A tryptophan in a loop between helices stands out among the charged and aliphatic side chains of the surface considered here, which belongs to a proton-conducting membrane transporter from Mesorhizobium. The sequence may represent just one domain of that protein, and the binder is an antibody Fv. All structures are modelled and every verdict on binding is a prediction drawn from them, with nothing measured.

The target sequence is: MIGIGPVNEQKLHDLGVRTYAQIAAWTAADIKRIEDVLQFDGRIERERWIEQAKLLAAGDEKEFARRFPTAGTASNT

The starting heavy and light chains are: VH: QVQLVQSGAELKKPGSSVKVSCKASGYTFTDYYMNWVKQAPGQGLEWIGRIDPEDGETHYNQDFKDKATLTVDKSTNTAYMELSSLRSEDTAVYYCARLGFLSLEDWGQGTLVTVSS VL: DIQMTQSPSTLSASVGDRVTITCKASENILKSLSWYQQKPGKAPKLLIYGAKYLATGVPSRFSGSGSGTDFTLTISSLQPDDFATYYCGQRFNTQITFGQGTKVEVK

The two are predicted to dock like this:
Amino acid sequence: MIGIGPVNEQKLHDLGVRTYAQIAAWTAADIKRIEDVLQFDGRIERERWIEQAKLLAAGDEKEFARRFPTAGTASNT
Amino acid sequence: QVQLVQSGAELKKPGSSVKVSCKASGYTFTDYYMNWVKQAPGQGLEWIGRIDPEDGETHYNQDFKDKATLTVDKSTNTAYMELSSLRSEDTAVYYCARLGFLSLEDWGQGTLVTVSS
Amino acid sequence: DIQMTQSPSTLSASVGDRVTITCKASENILKSLSWYQQKPGKAPKLLIYGAKYLATGVPSRFSGSGSGTDFTLTISSLQPDDFATYYCGQRFNTQITFGQGTKVEVK
């Protein structure tokens, strides 16, 4: 996902978040609690984590690449 | 309802091993880490480690990495902790605990392991 | 490892008292702090997560506060059911660590 680096991925694993389906199921209240606990300051909404997770959980890689074209390419360039 | 039901109490001799089970129900077993916690008599809580039930990946407290081995059986929704080379200081209640949203939400009833010569 | 230090270790109180328990982390854990209640012979029960959020079914007389290194659990008016041992636990990194516990007992 765009915006998730190794540090934040480990923090999510430590919170018990293992799959894109879990992130895709977060409610607005869940997002507020996670951002409060981790002090993300609106990052989840700003970087569109829920939208990314829904596409990735569905296995819709073509639509994901269209909507988030820098997800894999930016890290390699 | 989430339930974690642990195996019964064990009386063991020094040098032997024990395998404690934790059968999960009421949720998708492979979606959540399973954790194990030690509580020696009259003492506080000490985290042993966690296992990902999906792929079996484990993380251990350094103090337990040569003592405890965590496994799962996905077909029976059961997590296991094996303690090896038992000593008297391994006498404790051992809990399994499911890592839910932001915390250890659900705990098993505990399993007393007593190591006595 | 992140060390968690609770105080006091033991607290004598009467029904109706306001009870305050503190927990200090050896380094900044943001708000990744939980409180657990344990009665003799029973498993721990989650009371509070994220420093201040009540777990489902926990009475509103329990509250939590704090961020960084200093955290507080408060019971606004102690009830007979609240005599127990309380633990804080951090979840900031892979290693979960607990405070040594605070026993709240009848005065």

Residues are numbered sequentially along each chain, and binder residues are marked heavy or light. Each mutant is built on the working design, the best one so far. At first this is the starting Fv, which the model cannot place reliably on the target.

The interaction made by the mutant carrying heavy L99T, light L30T and light G50Y is predicted to lose strength against the working design. Two leucines in the binding loops become smaller and more polar, and a glycine gains a ring. Neither Fv has a dependable placement, so contacts cannot explain the loss.

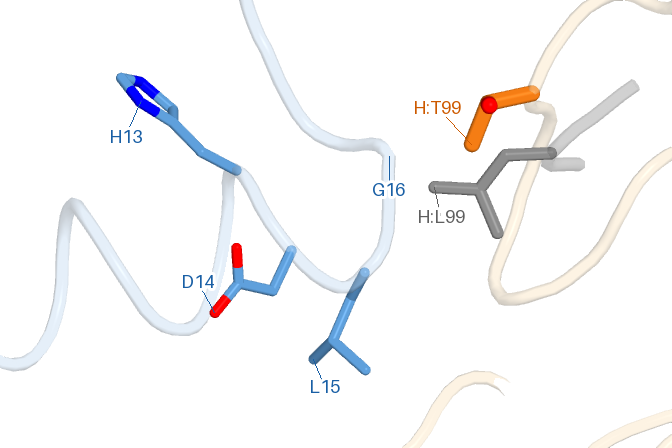
Heavy L99T near target H13, D14, L15 and G16, with the old side chain in gray, the new one in orange and target residues in blue. In every panel, a dashed line is a polar contact in that particular model; some don't hold up in repeat predictions, and the text doesn't count them.

With light L30R, Y53W and T94L, the modelled complex forms less readily. These add a positive charge, a larger ring and a hydrophobic side chain across the three light loops, yet the binding position stays uncertain.

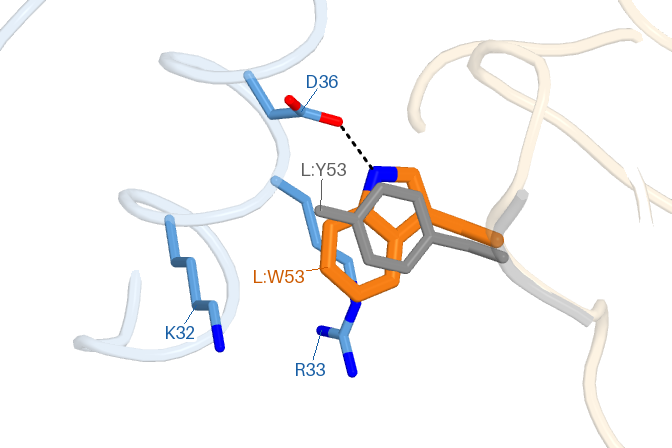
Light Y53W beside target K32, R33 and D36.

In the calculations, heavy G100F with light Y49W and Y53Q appears to compromise binding. CDR-H3 trades a flexible glycine for bulk, while two tyrosines in and beside CDR-L2 are replaced. No trustworthy interface emerges to show which change matters.

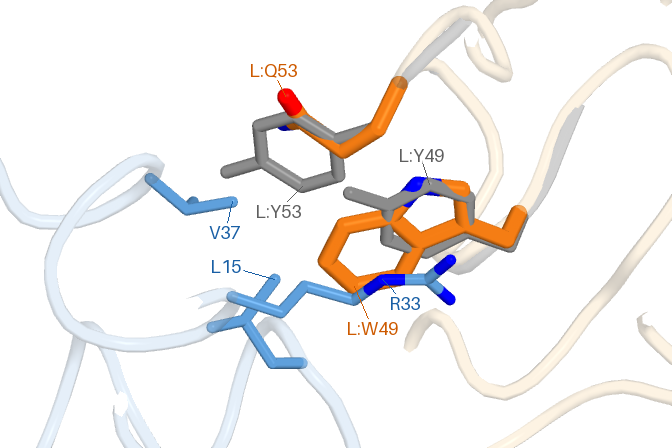
Light Y53Q and Y49W with target L15, R33 and V37, the old binder laid onto the new pose.

As long as heavy Y33R, light L30D and light G50S are included together, the binder is expected to underperform the working design. Opposite charges replace an aromatic and an aliphatic side chain, but the Fv remains too poorly located to assign either a partner.

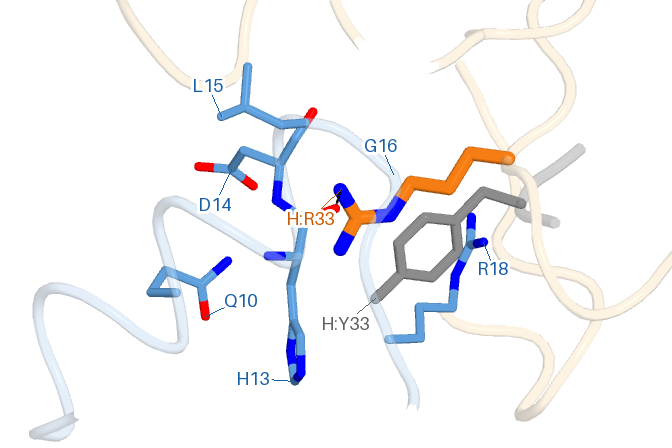
Heavy Y33R near target Q10, H13, D14, L15, G16 and R18.

Combining heavy D31Y, heavy R50N and light K31F gives an interaction of lower predicted strength. Three charged side chains able to form salt bridges are removed, although the unresolved docking leaves the cause open.

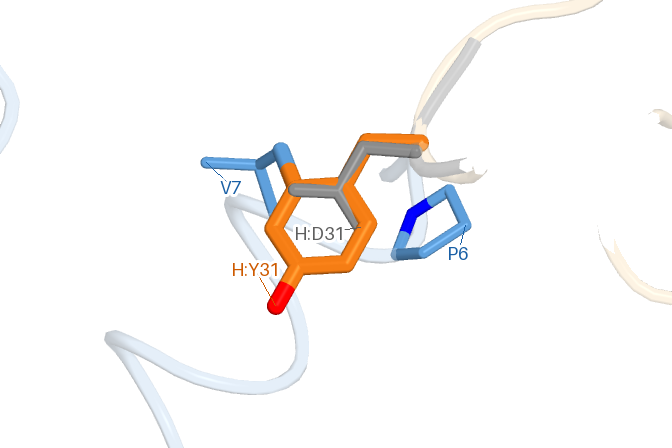
Heavy D31Y near target P6 and V7, the old binder laid onto the new pose.

Upon mutation to give light L30Q, Y49F and Y53N, the complex is computed to form less readily. Amides replace a leucine and a tyrosine, and the framework tyrosine loses its hydroxyl. Again there are no reliable contacts to compare.

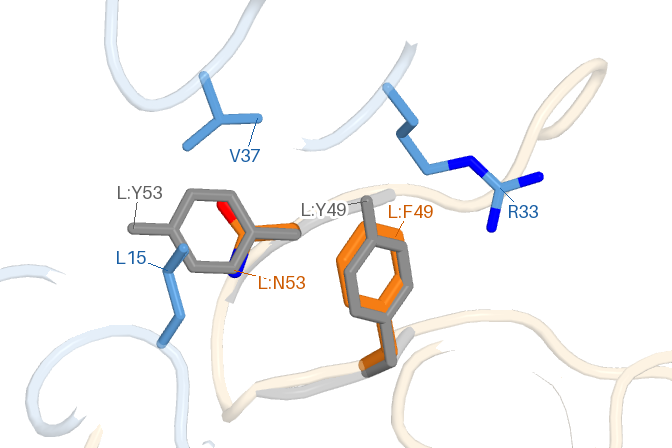
Light Y53N and Y49F with target L15, R33 and V37, the old binder laid onto the new pose.

Heavy F101Y with light G50Q and R91S appears to weaken modelled binding. All three introduce neutral polar groups, one in place of a CDR-L3 arginine, without settling the Fv on the target.

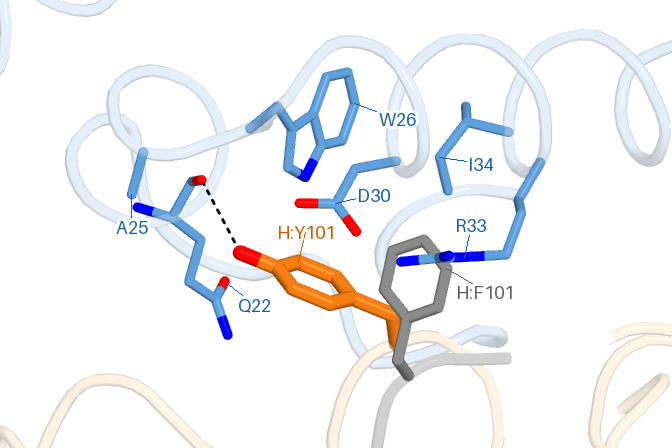
Heavy F101Y among target Q22, A25, W26, D30, R33 and I34.

A binder containing heavy Y32F, heavy L102V and light Y49F is expected to fall short of the working design. These conservative changes remove two hydroxyls and shorten a CDR-H3 side chain. The placement is still ambiguous, and the starting Fv is retained.

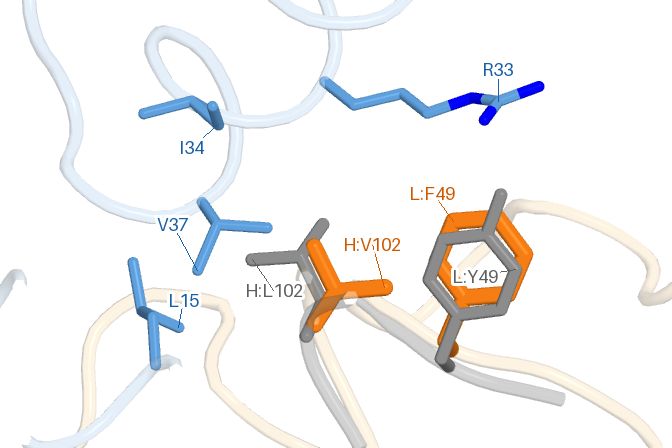
Heavy L102V and light Y49F near target L15, R33, I34 and V37.

The interaction made by the light S32A, K52R and R91L mutant gains greatly in predicted strength. Where there was no credible arrangement, light R52 now forms a salt bridge with target D36. Light A32 grazes target L15 and V37, and light L91 lies in faint contact with target D14 and L15.

Removing a hydroxyl and a long, charged side chain plausibly lets the Fv approach these hydrophobic residues at less cost in shed water, while the new arginine finds an acid. The three contributions cannot be separated, and all three mutations enter the working design.

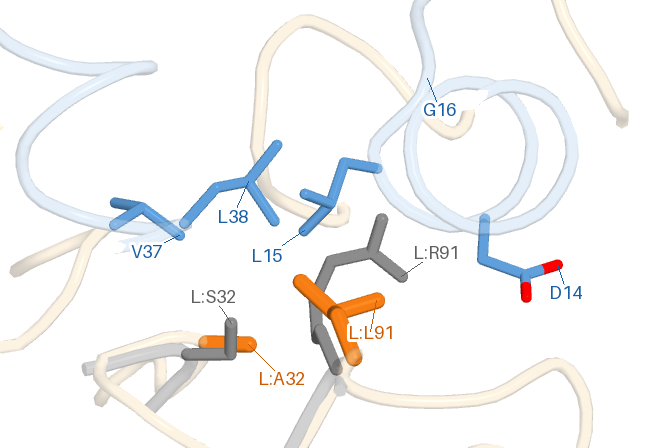
Light R91L and S32A beside target D14, L15, G16, V37 and L38.

With heavy T30R, Y33W and F101Y, the modelled complex forms far less readily. Heavy R30 keeps its backbone hydrogen bond to target R18. Heavy W33 still rests against R18, but exchanges packing with target H13 for a hydrogen bond to its backbone.

Heavy F101 lies against target V17, W26 and D30, whereas the tyrosine contacts D30 and I34 and bonds to the D30 backbone. Light Y49 also loses its hydrogen bond to target R33. The new polar bonds may be poor compensation for the altered packing, and the mutant is set aside.

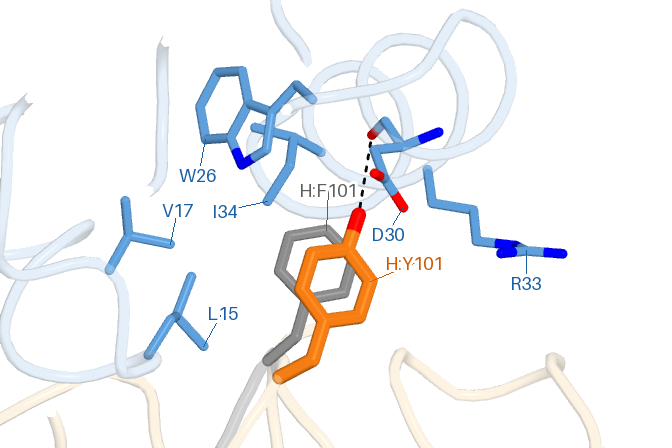
Heavy F101Y among target L15, V17, W26, D30, R33 and I34.

According to the model, heavy Y33F, L99H and G100N appear to compromise binding severely. In the working design, heavy Y33 leans on target H13 and R18, heavy L99 covers target L15 and G16, and heavy G100 skims the same pair. The mutant no longer docks convincingly. Polar side chains may fit badly over this leucine and glycine, though the missing tyrosine hydroxyl could also contribute.

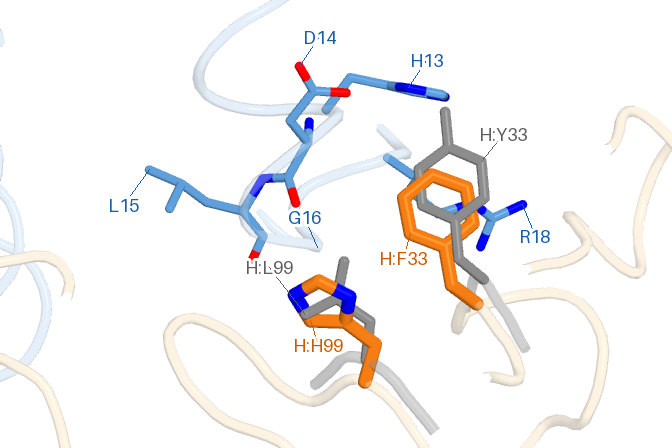
Heavy L99H and Y33F near target H13, D14, L15, G16 and R18.

Provided heavy L102M, heavy E105S and light F92Y are all present, the binder is predicted to outbind the working design. Heavy M102 preserves the leucine's main-chain hydrogen bond with target L15 and its packing against L15 and I34, and additionally reaches target V37. A longer, flexible side chain seems suited to this hydrophobic cluster.

Light Y92 keeps the ring against target K11 and adds a hydrogen bond to it. Heavy 105 has no persistent target contact as either glutamate or serine, so its part is unclear. The three mutations are carried forward together.

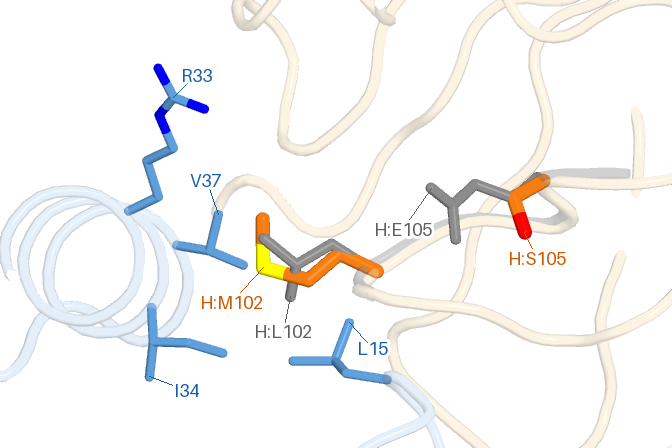
Heavy L102M and E105S with target L15, R33, I34 and V37.

Light Y53R, L91I and Y92D yield an interaction that loses much of its computed strength. Light Y53 lies against target R33 and D36 and hydrogen-bonds to the latter. The arginine forms a salt bridge with D36 but brings its charge close to R33. Light D92 replaces the ring contact and hydrogen bond at target K11 with a salt bridge.

Light I91 sits more firmly on target L15, and heavy F101 gains contact with target W26 and R33, but light K31 loses its main-chain bond to target V37. That loss, charge repulsion and the removal of two rings may outweigh the new ion pairs.

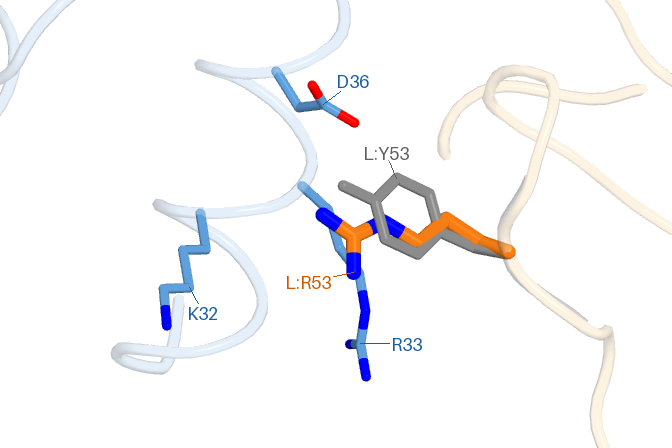
Light Y53R beside target K32, R33 and D36.

Upon introducing heavy G100I with light R52H and L91F, the complex is predicted to form much less readily. Heavy I100 lacks even the glycine's slight contact with target L15 and G16. Light H52 offers target D36 a hydrogen bond in place of a salt bridge, and light F91 only brushes target D14 and L15, as the leucine does.

Heavy Y33 picks up target G16, while heavy M102 leaves target I34. The lost ion pair and a shifted CDR-H3 are both plausible causes.

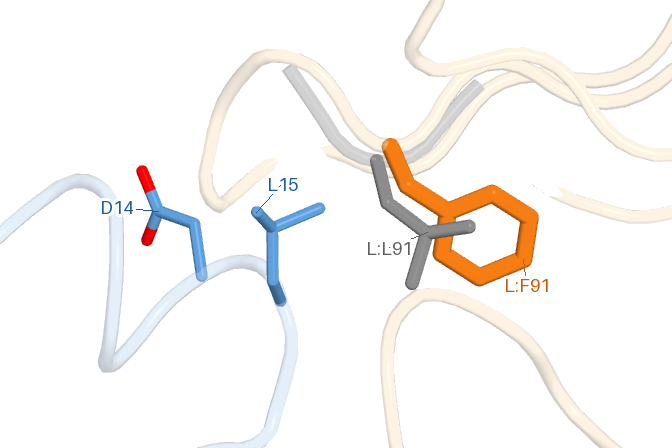
Light L91F beside target D14 and L15.

In the calculations, heavy G100S with light Y53L and Y92F appears to impair binding sharply. Heavy S100 just reaches target L15 and no longer meets G16. Light L53 retains packing with target R33 but gives up both contacts with D36, and light F92 stays against target K11 without a hydrogen bond. Light Y49 also parts from R33 altogether. This suggests that the tyrosines serve through their hydroxyls as well as their rings.

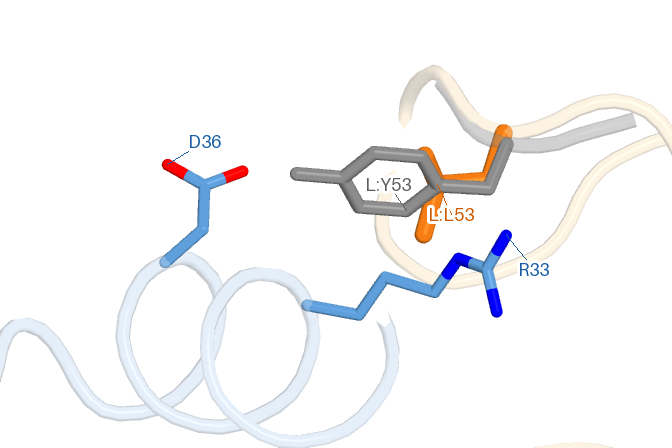
Light Y53L beside target R33 and D36.

As long as it carries heavy Y33S with light K31Y and R52H, the binder is expected to trail the working design by a wide margin. Heavy S33 keeps only a glancing contact with target R18 and none with H13. Light Y31 still lies against target D36 and V37, but lacks the lysine's salt bridge to D36 and main-chain bond to V37. Light H52 hardly reaches D36, leaving that acid without either positive partner.

Heavy T30 and D31 lose their backbone bonds to target R18, and light L30 leaves target L38. New packing of heavy D31, D52 and L99 against target T19, R18 and D14, respectively, seems insufficient to compensate.

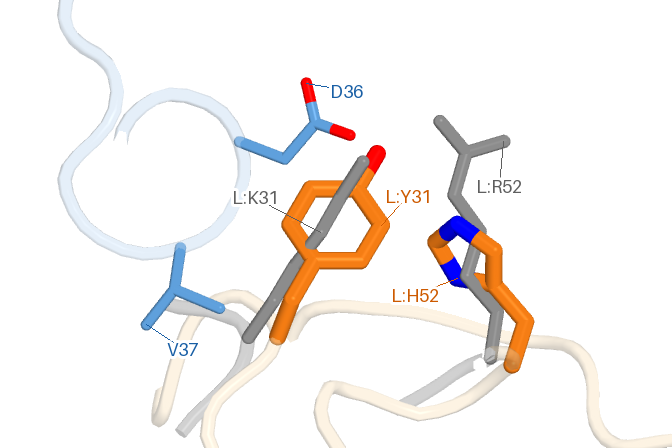
Light K31Y and R52H beside target D36 and V37.

The interaction made by the heavy R50K, light G50P and light N93D mutant loses predicted strength. Heavy K50 preserves the salt bridge to target D14. Light P50 lies against target R33 and V37, where glycine only skims V37, and light D93 remains marginally in contact with D14, now with a like charge.

Heavy Y33 gains a hydrogen bond to target Q10 but stops packing against R18, which also loses its backbone bond from heavy D31. Heavy L99 moves from target L15 to D14, and heavy F101 gains target W26. The loosened hold on R18 and L15 may explain the decline.

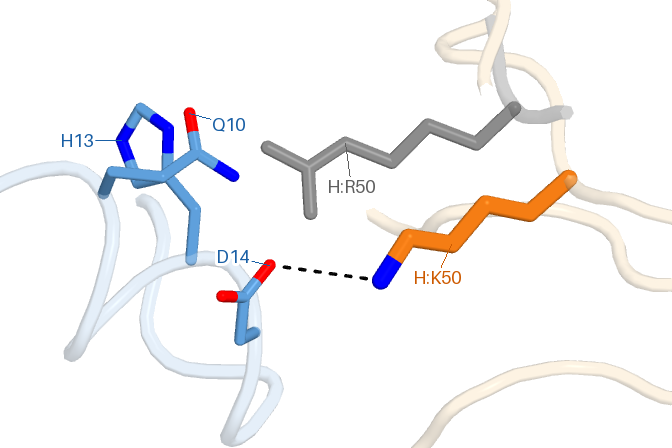
Heavy R50K near target Q10, H13 and D14.

The best design overall thus combines heavy L102M and E105S with light S32A, K52R, R91L and F92Y. It is predicted to bind far better than the starting Fv, with moderate confidence in its interface.

Its sequence is: VH: QVQLVQSGAELKKPGSSVKVSCKASGYTFTDYYMNWVKQAPGQGLEWIGRIDPEDGETHYNQDFKDKATLTVDKSTNTAYMELSSLRSEDTAVYYCARLGFMSLSDWGQGTLVTVSS VL: DIQMTQSPSTLSASVGDRVTITCKASENILKALSWYQQKPGKAPKLLIYGARYLATGVPSRFSGSGSGTDFTLTISSLQPDDFATYYCGQLYNTQITFGQGTKVEVK

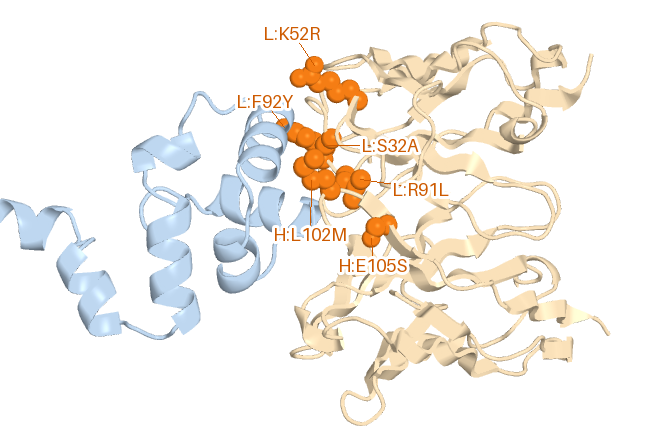
The whole final complex, with the target in pale blue, the binder in pale orange and side chains that differ from the start as orange spheres.

The predictions favor a hydrophobic center, with heavy L99, F101 and M102 covering target L15, G16, V17, I34 and V37, and small or aliphatic side chains at light 32 and 91. Around it, they favor complementary charges: light K31 and R52 for target D36, heavy R50 for target D14, and heavy D52 for target R18. The backbone of heavy T30 and D31 also holds R18, while light T94 hydrogen-bonds to target Q10 and D14.

Tyrosines are preferred where a ring can lie along a polar side chain, with light Y49 and Y53 at target R33 and D36, light Y92 at K11, and heavy Y33 at H13 and R18. Because mutations are always made in groups, each preference is an inference. Taken together, the predictions argue against replacing these tyrosines or heavy G100, removing the positive partners of D36, adding polar groups over the hydrophobic center, or placing a positive charge beside R33.